# Tuning an antibody Fv against a MoaD/ThiS family protein

The starting design is an antibody Fv set against a MoaD/ThiS family protein from candidate division NC10. All structures and binding changes here come from computer prediction, not measurement.

Target: MARVRFLGLVRDWMRCSSLEADADSLREILRAMREKGGWRLEEKAFRNGDRPIPEMEFLVNGHNVRFLQGVDTALKPEDEVVVFLHRSWAEVPFM

Starting design: VH: QVQLVQSGAEVKKPGSSVKVSCKASGGTSRYYFIHWVRQAPGQGLEWIGRILPIFDLTNYNQKFKGRATITADKSTSTAYMELSSLRSEDTAVYYCARSDIHNVTVMDYWGQGTLVTVSS VL: QIQLTQSPSSLSASVGDRVTITCSASSSGSFSYWYQQKPGKAPKAWIYYTSNLASGVPSRFSGSGSGTDYTLTISSLQPEDFATYYCQQTYGSEETFGGGTKVEIK

Backbone model:
Amino acid sequence: MARVRFLGLVRDWMRCSSLEADADSLREILRAMREKGGWRLEEKAFRNGDRPIPEMEFLVNGHNVRFLQGVDTALKPEDEVVVFLHRSWAEVPFM
Amino acid sequence: QVQLVQSGAEVKKPGSSVKVSCKASGGTSRYYFIHWVRQAPGQGLEWIGRILPIFDLTNYNQKFKGRATITADKSTSTAYMELSSLRSEDTAVYYCARSDIHNVTVMDYWGQGTLVTVSS
Amino acid sequence: QIQLTQSPSSLSASVGDRVTITCSASSSGSFSYWYQQKPGKAPKAWIYYTSNLASGVPSRFSGSGSGTDYTLTISSLQPEDFATYYCQQTYGSEETFGGGTKVEIK
Repeated sequence: MARVRFLGLVRDWMRCSSLEADADSLREILRAMREKGGWRLEEKAFRNGDRPIPEMEFLVNGHNVRFLQGVDTALKPEDEVVVFLHRSWAEVPFM
Repeated sequence: QVQLVQSGAEVKKPGSSVKVSCKASGGTSRYYFIHWVRQAPGQGLEWIGRILPIFDLTNYNQKFKGRATITADKSTSTAYMELSSLRSEDTAVYYCARSDIHNVTVMDYWGQGTLVTVSS
Repeated sequence: QIQLTQSPSSLSASVGDRVTITCSASSSGSFSYWYQQKPGKAPKAWIYYTSNLASGVPSRFSGSGSGTDYTLTISSLQPEDFATYYCQQTYGSEETFGGGTKVEIK
């Protein structure tokens, strides 16, 4: 099962630090997050029927999904997914 | 300009521990990883682990789990790697390296290295 | 955990030669990363995401590959390319380096 770790405010919204999921794609991880986190998570983190807010970042085995296939990024059972918020003007990479 | 400055060389006896420091400066983002990579004399690179200081998130090479401890002090922008139960095979140059949270895998800035010598 | 096998472990070539270094993974990966290291110095990021050159890397370098087999190629070897080259891949949350390929210039 893929392991999902929640950092910062996402951990607070999910009310857990991690989740294991039998998922073939990031889209299925998002569904598992919404099921676990419920309306509280949906209000904070999702817009217009299942779209994560643009500040939410996902790493699959250290790779940012924005440079992969986004929510359709394929997952393997041993994969690690890290989820966090990238907030503040000072958080934009200088390079 | 991002810079990583490591603590000085150390000579240790078998069975003891070593703690190497890595001070990061010059960056504008708190969202970075510090990796630890070692290189024994005449040998290749070996990844030990990493820390994401802002969230205190660590990942370790399974080979070093139980012996390596990676920590960070956010107030001083300094990461530490402690290796216990030292053996002569642990003699190496220990590097710290930085990666961007958007690409954890690519180590684009490196410290100068710290030679740790383990001898009786 | 994966193993990365680099070939050759060392080579000697003349200025102007085409040089190819290979990196074979024990299981299928997604990307390779390459580092250049000169004696007495820390490694430098050289190629990322299999084929993208890091900033300042000369265009004579290229990377390619997929599945288990990845390559770094120098189209026309220059004296400053004397170095050891390491491949790297991610598996799970761990990073692994290959054993390195030492390139010597004659």

HC and LC mark the binder's heavy and light chains, each numbered sequentially. The heavy chain covers a hydrophobic patch on the target's strands: HC Y31 rests on F84, HC F55 on L7 and F84, HC L57 on V82, and HC I101 on L59 and F84. HC V104 and LC Y33 meet target loop residues G62 and H63, respectively, and LC F31 reaches L68 in a target helix. Each mutant is compared with the working design, the best so far.

## HC T28V/F55S

Per the model, binding after HC T28V/F55S barely moves. In CDR-H2, serine only grazes target R5 and L7, giving up the ring's packing, while HC V28 in CDR-H1 brushes target R87. The pose shifts: HC H102 replaces HC Y31 on target F84, and LC F31 gains target F67, perhaps compensating.

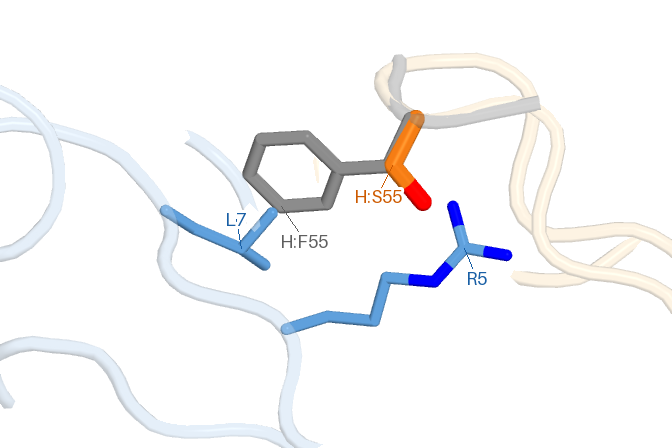
HC F55S near target R5 and L7, overlaid on the new pose, with the old side chain gray, the new orange and target residues blue. The close-ups each come from a single predicted structure, whose polar contacts are dashed; the text counts only contacts that most of the models share.

## HC L57S/LC G92D

There is reason to expect that HC L57S/LC G92D weakens binding. No reliable pose emerges. Serine may forfeit CDR-H2's hydrophobic contact with target V82, or the added CDR-L3 charge near target N61 may fit poorly.

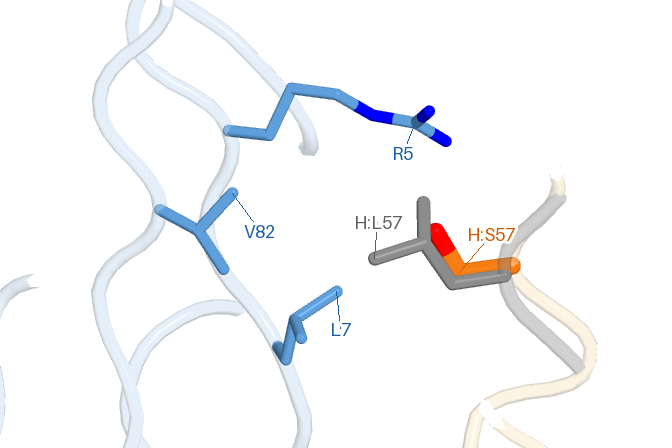
HC L57S on the earlier pose, with target R5, L7 and V82.

## LC G29V

When LC G29V is applied, binding should stay about the same. Neither glycine nor valine holds a steady target contact at this CDR-L1 position.

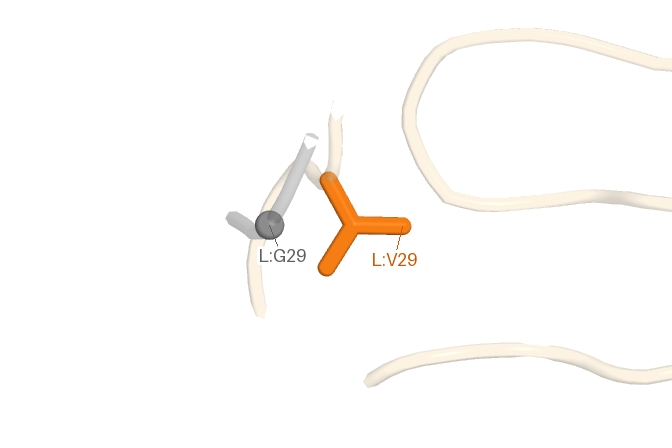
LC G29V, with no target residue close enough to draw.

## HC I101L

Following HC I101L, the complex shows essentially unchanged predicted binding. This CDR-H3 residue keeps target F84, trades L59 for E57 and H86, and hydrogen-bonds through its backbone to target N64, apparently an even exchange.

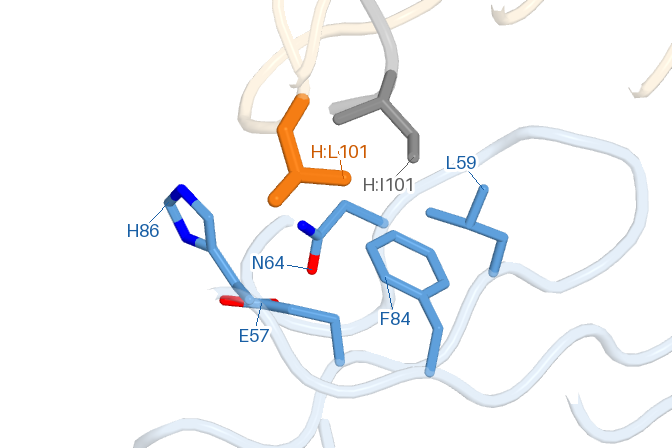
HC I101L among target E57, L59, N64, F84 and H86.

## HC Y31W/LC Y49F

Under HC Y31W/LC Y49F, predicted affinity goes down. The CDR-H1 tyrosine lies on target F84, and the CDR-L2 tyrosine skims target H63 and F67. The mutant's placement is uncertain, so the larger ring or the missing hydroxyl could be responsible.

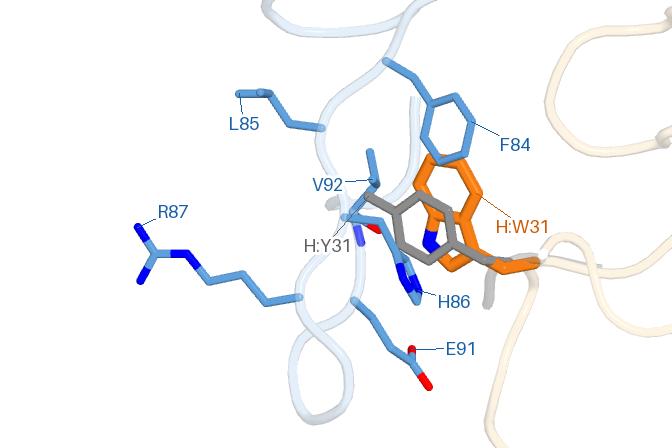
HC Y31W near target residues including F84, H86 and R87.

## LC G92Q

The model has binding moving upward after LC G92Q, which enters the working design. Glycine only brushes target N61, whereas glutamine also reaches lightly to P77 and E78, and neighboring LC S93 settles against N61. A longer, neutral polar side chain may suit these polar target loops.

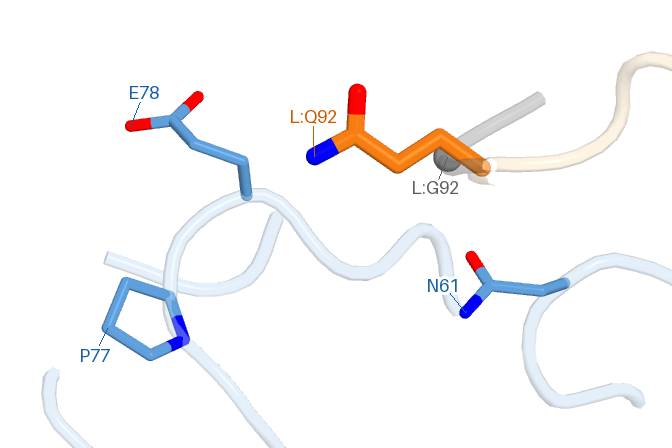
LC G92Q beside target N61, P77 and E78.

## HC H102V

HC H102V can be expected to make binding neither stronger nor weaker, and is not kept. Both side chains lean on target F67 from CDR-H3, suggesting that this contact needs no imidazole.

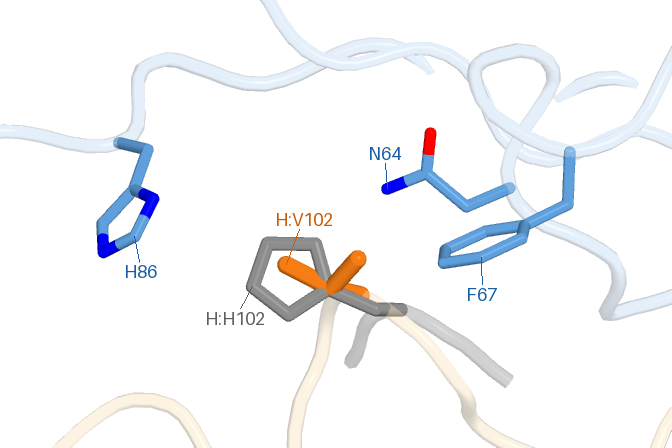
HC H102V with target N64, F67 and H86.

## HC F55M/LC S93L

With HC F55M/LC S93L applied, binding should weaken sharply. Methionine removes the ring lying on target L7 and F84, and leucine removes the CDR-L3 hydroxyl bonded to target E80. The pose is unresolved, and the two effects cannot be separated here.

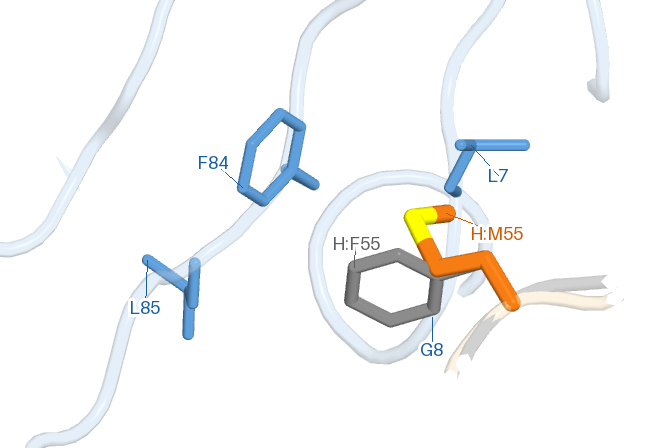
HC F55M on the earlier pose, with target L7, G8, F84 and L85.

## LC S93H

Following LC S93H, modelled binding is severely impaired. Serine fits against target N61 while hydrogen-bonding to E80. Histidine is plausibly too bulky to do both, though no dependable structure confirms this.

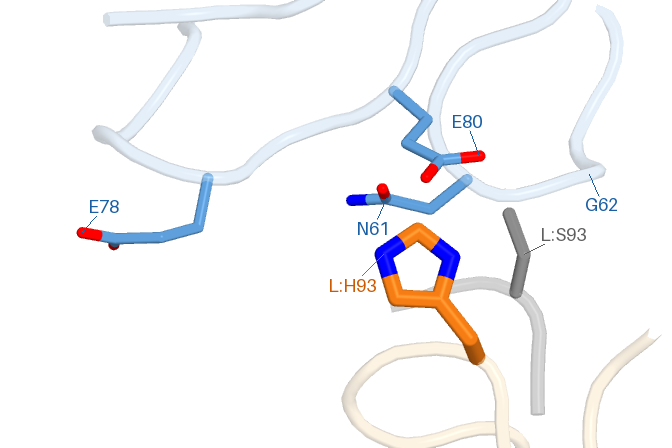
LC S93H near target N61, G62, E78 and E80.

## HC S29W

Under HC S29W, computed affinity falls. The CDR-H1 serine just reaches target H86. Tryptophan may crowd this edge of the interface, but the mutant cannot be placed with confidence.

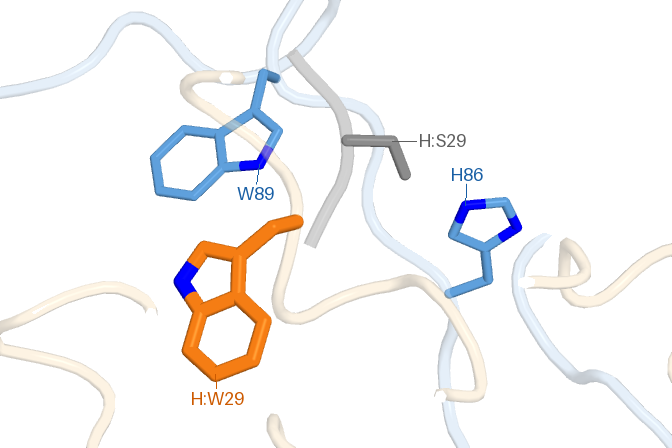
HC S29W on the earlier pose, with target H86 and W89.

## HC I101V/LC G29V

Per the model, binding after HC I101V/LC G29V moves far upward, and both substitutions are carried forward. The shorter HC V101 sits on target L59 instead of F84, its backbone hydrogen-bonding to N64, while LC V29 brushes target K76.

The pose shifts too. HC H102 leaves target F67 to hydrogen-bond with E57 and H86, HC F33 takes over target G62 from HC V104, and LC S93 loses its packing on target N61. LC G29V did little alone in the starting design, which hints at HC V101, but the pair may act together.

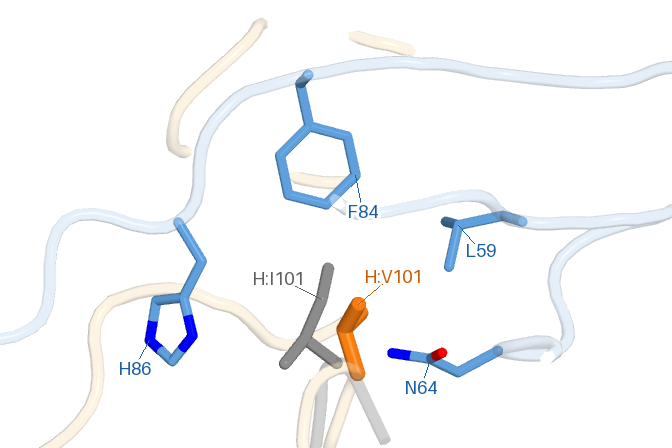
HC I101V among target L59, N64, F84 and H86.

## HC N103D/LC V29G

There is reason to expect much weaker binding from HC N103D/LC V29G. Aspartate presses on target F67, which the CDR-H3 asparagine only skims, and glycine loses target K76. Despite new contacts elsewhere, HC F33, N59 and V101 lose their holds on target G62, E80 and L59, respectively. A charge against an aromatic ring may be costly, though the reversion could also contribute.

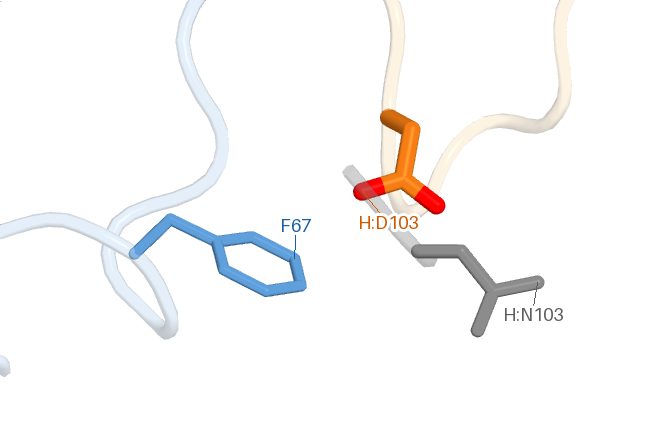
HC N103D beside target F67.

## HC R30M

When HC R30M is applied, the interaction should weaken greatly. The CDR-H1 arginine lightly touches target A90, E91 and V92, and methionine retains only E91. HC F33, N59 and V101 lose the same holds again, despite gains elsewhere. Positive charge near acidic target E91 may help steady the pose.

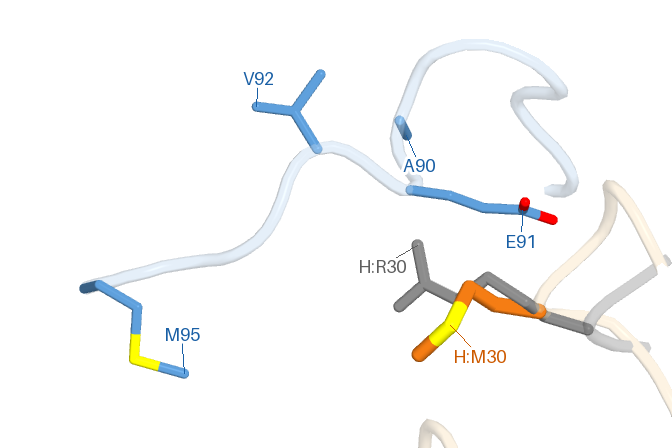
HC R30M near target A90, E91, V92 and M95.

## HC F33T

Following HC F33T, the complex shows far poorer predicted binding, with no trustworthy pose. The CDR-H1 phenylalanine covers target L59 and G62, a span that small, polar threonine probably cannot match.

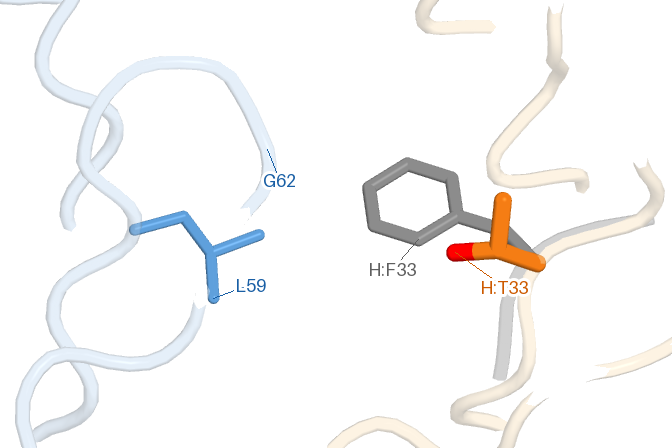
HC F33T with target L59 and G62.

## HC T28L/R50M

Under HC T28L/R50M, expected affinity drops steeply. Beforehand, HC T28 only grazes target E91, and HC R50, in CDR-H2, target N61 and G62. Both substitutions remove polar groups, but such light contacts and an uncertain pose leave the large loss unexplained.

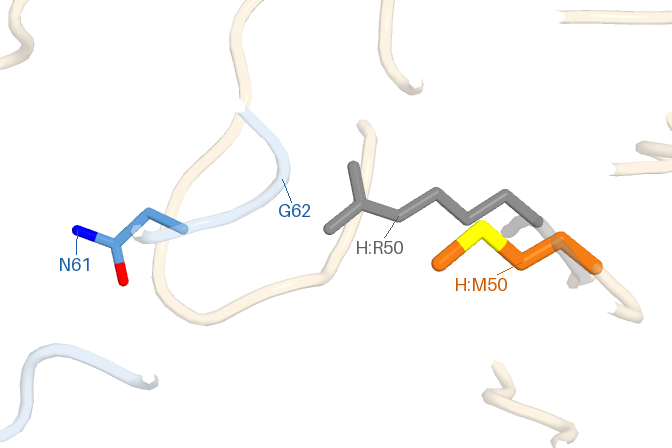
HC R50M beside target N61 and G62.

## HC L57F/V104Y

In the model, binding rises after HC L57F/V104Y, and both join the working design. Phenylalanine keeps target R5 and V82 and adds L7 and E80, while the CDR-H3 tyrosine rests on target F67 as valine does. Broader aromatic surfaces may help at either site, but neither is tested alone.

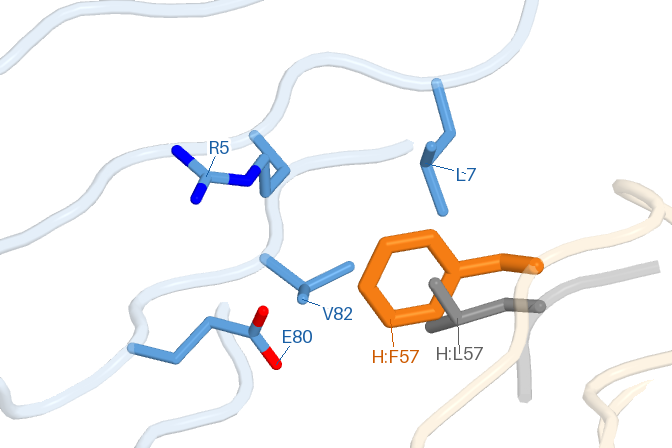
HC L57F with target R5, L7, E80 and V82.

## LC Q92G

LC Q92G is expected to leave binding much as it is, so glutamine stays. Its hydrogen bond to the target P77 backbone and its packing on E78 give way to a glycine backbone bond with target N61. HC F57 loses target E80, but LC Y91 picks up target E78, which may offset the losses.

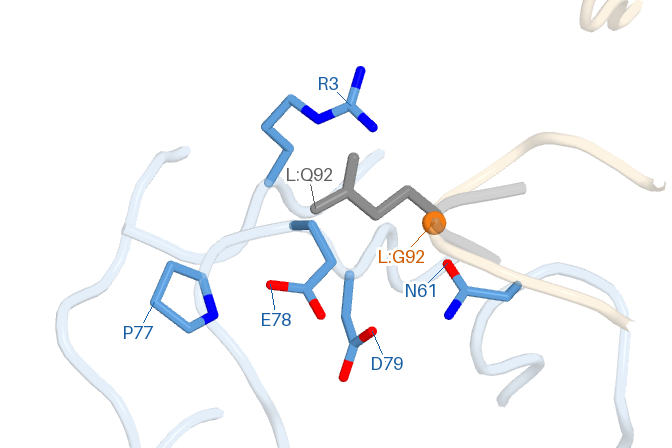
LC Q92G near target R3, N61, P77, E78 and D79.

## LC Y49E

Once LC Y49E is applied, binding should become far weaker. Tyrosine now lies against target F67 and L68, whereas glutamate merely skims H63 and F67. A carboxylate is probably a poor partner for this hydrophobic helix.

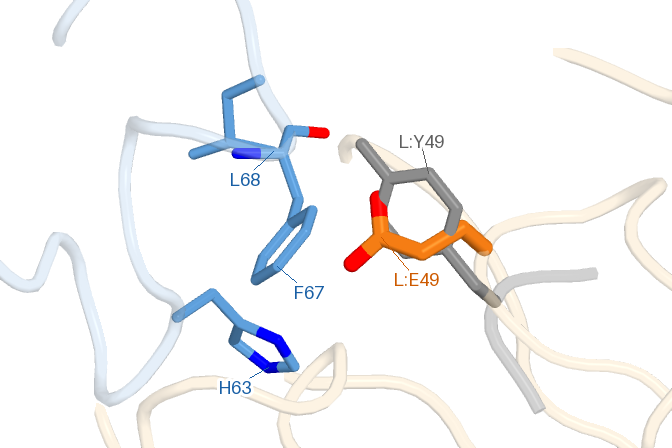
LC Y49E with target H63, F67 and L68.

## The resulting design

The best design overall carries HC L57F/I101V/V104Y and LC G29V/G92Q. It has a confidently modelled interface and is predicted to bind far better than the start.

Final design: VH: QVQLVQSGAEVKKPGSSVKVSCKASGGTSRYYFIHWVRQAPGQGLEWIGRILPIFDFTNYNQKFKGRATITADKSTSTAYMELSSLRSEDTAVYYCARSDVHNYTVMDYWGQGTLVTVSS VL: QIQLTQSPSSLSASVGDRVTITCSASSSVSFSYWYQQKPGKAPKAWIYYTSNLASGVPSRFSGSGSGTDYTLTISSLQPEDFATYYCQQTYQSEETFGGGTKVEIK

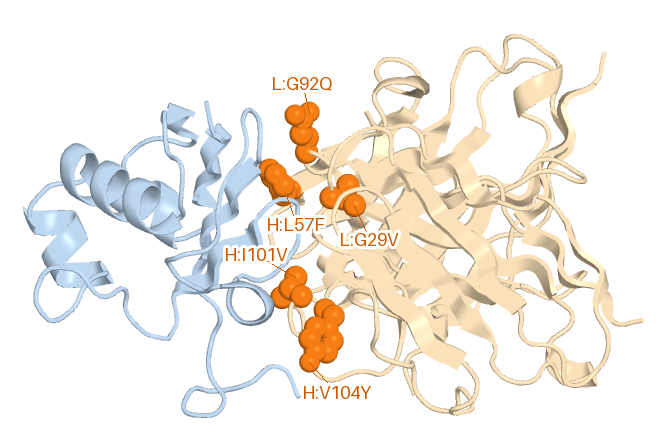
The final complex, with the target pale blue, the binder pale orange and the substituted side chains as orange spheres.

## What this target wants

The predictions favor aromatic cover on the target's strands: HC Y31 and F55 over F84, HC F57 over L7 and V82, and HC F33 over L59. Compact, hydrophobic HC V101 also meets target L59. More rings face the target helix, with HC Y104 on F67, LC F31 on L68, and LC Y49 on both.

Polar parts of the target call for hydrogen-bonding partners: small LC S93 and HC N59 for E80, HC H102 for E57, HC R50 for the N61 backbone, and LC Y33 and T90 for H63. Glutamine at LC 92 appears helpful early but dispensable in the final setting.

The single substitutions argue against bulk at LC S93 or HC S29, loss of the charge at HC R30, loss of the ring at HC F33, and an acid at LC Y49.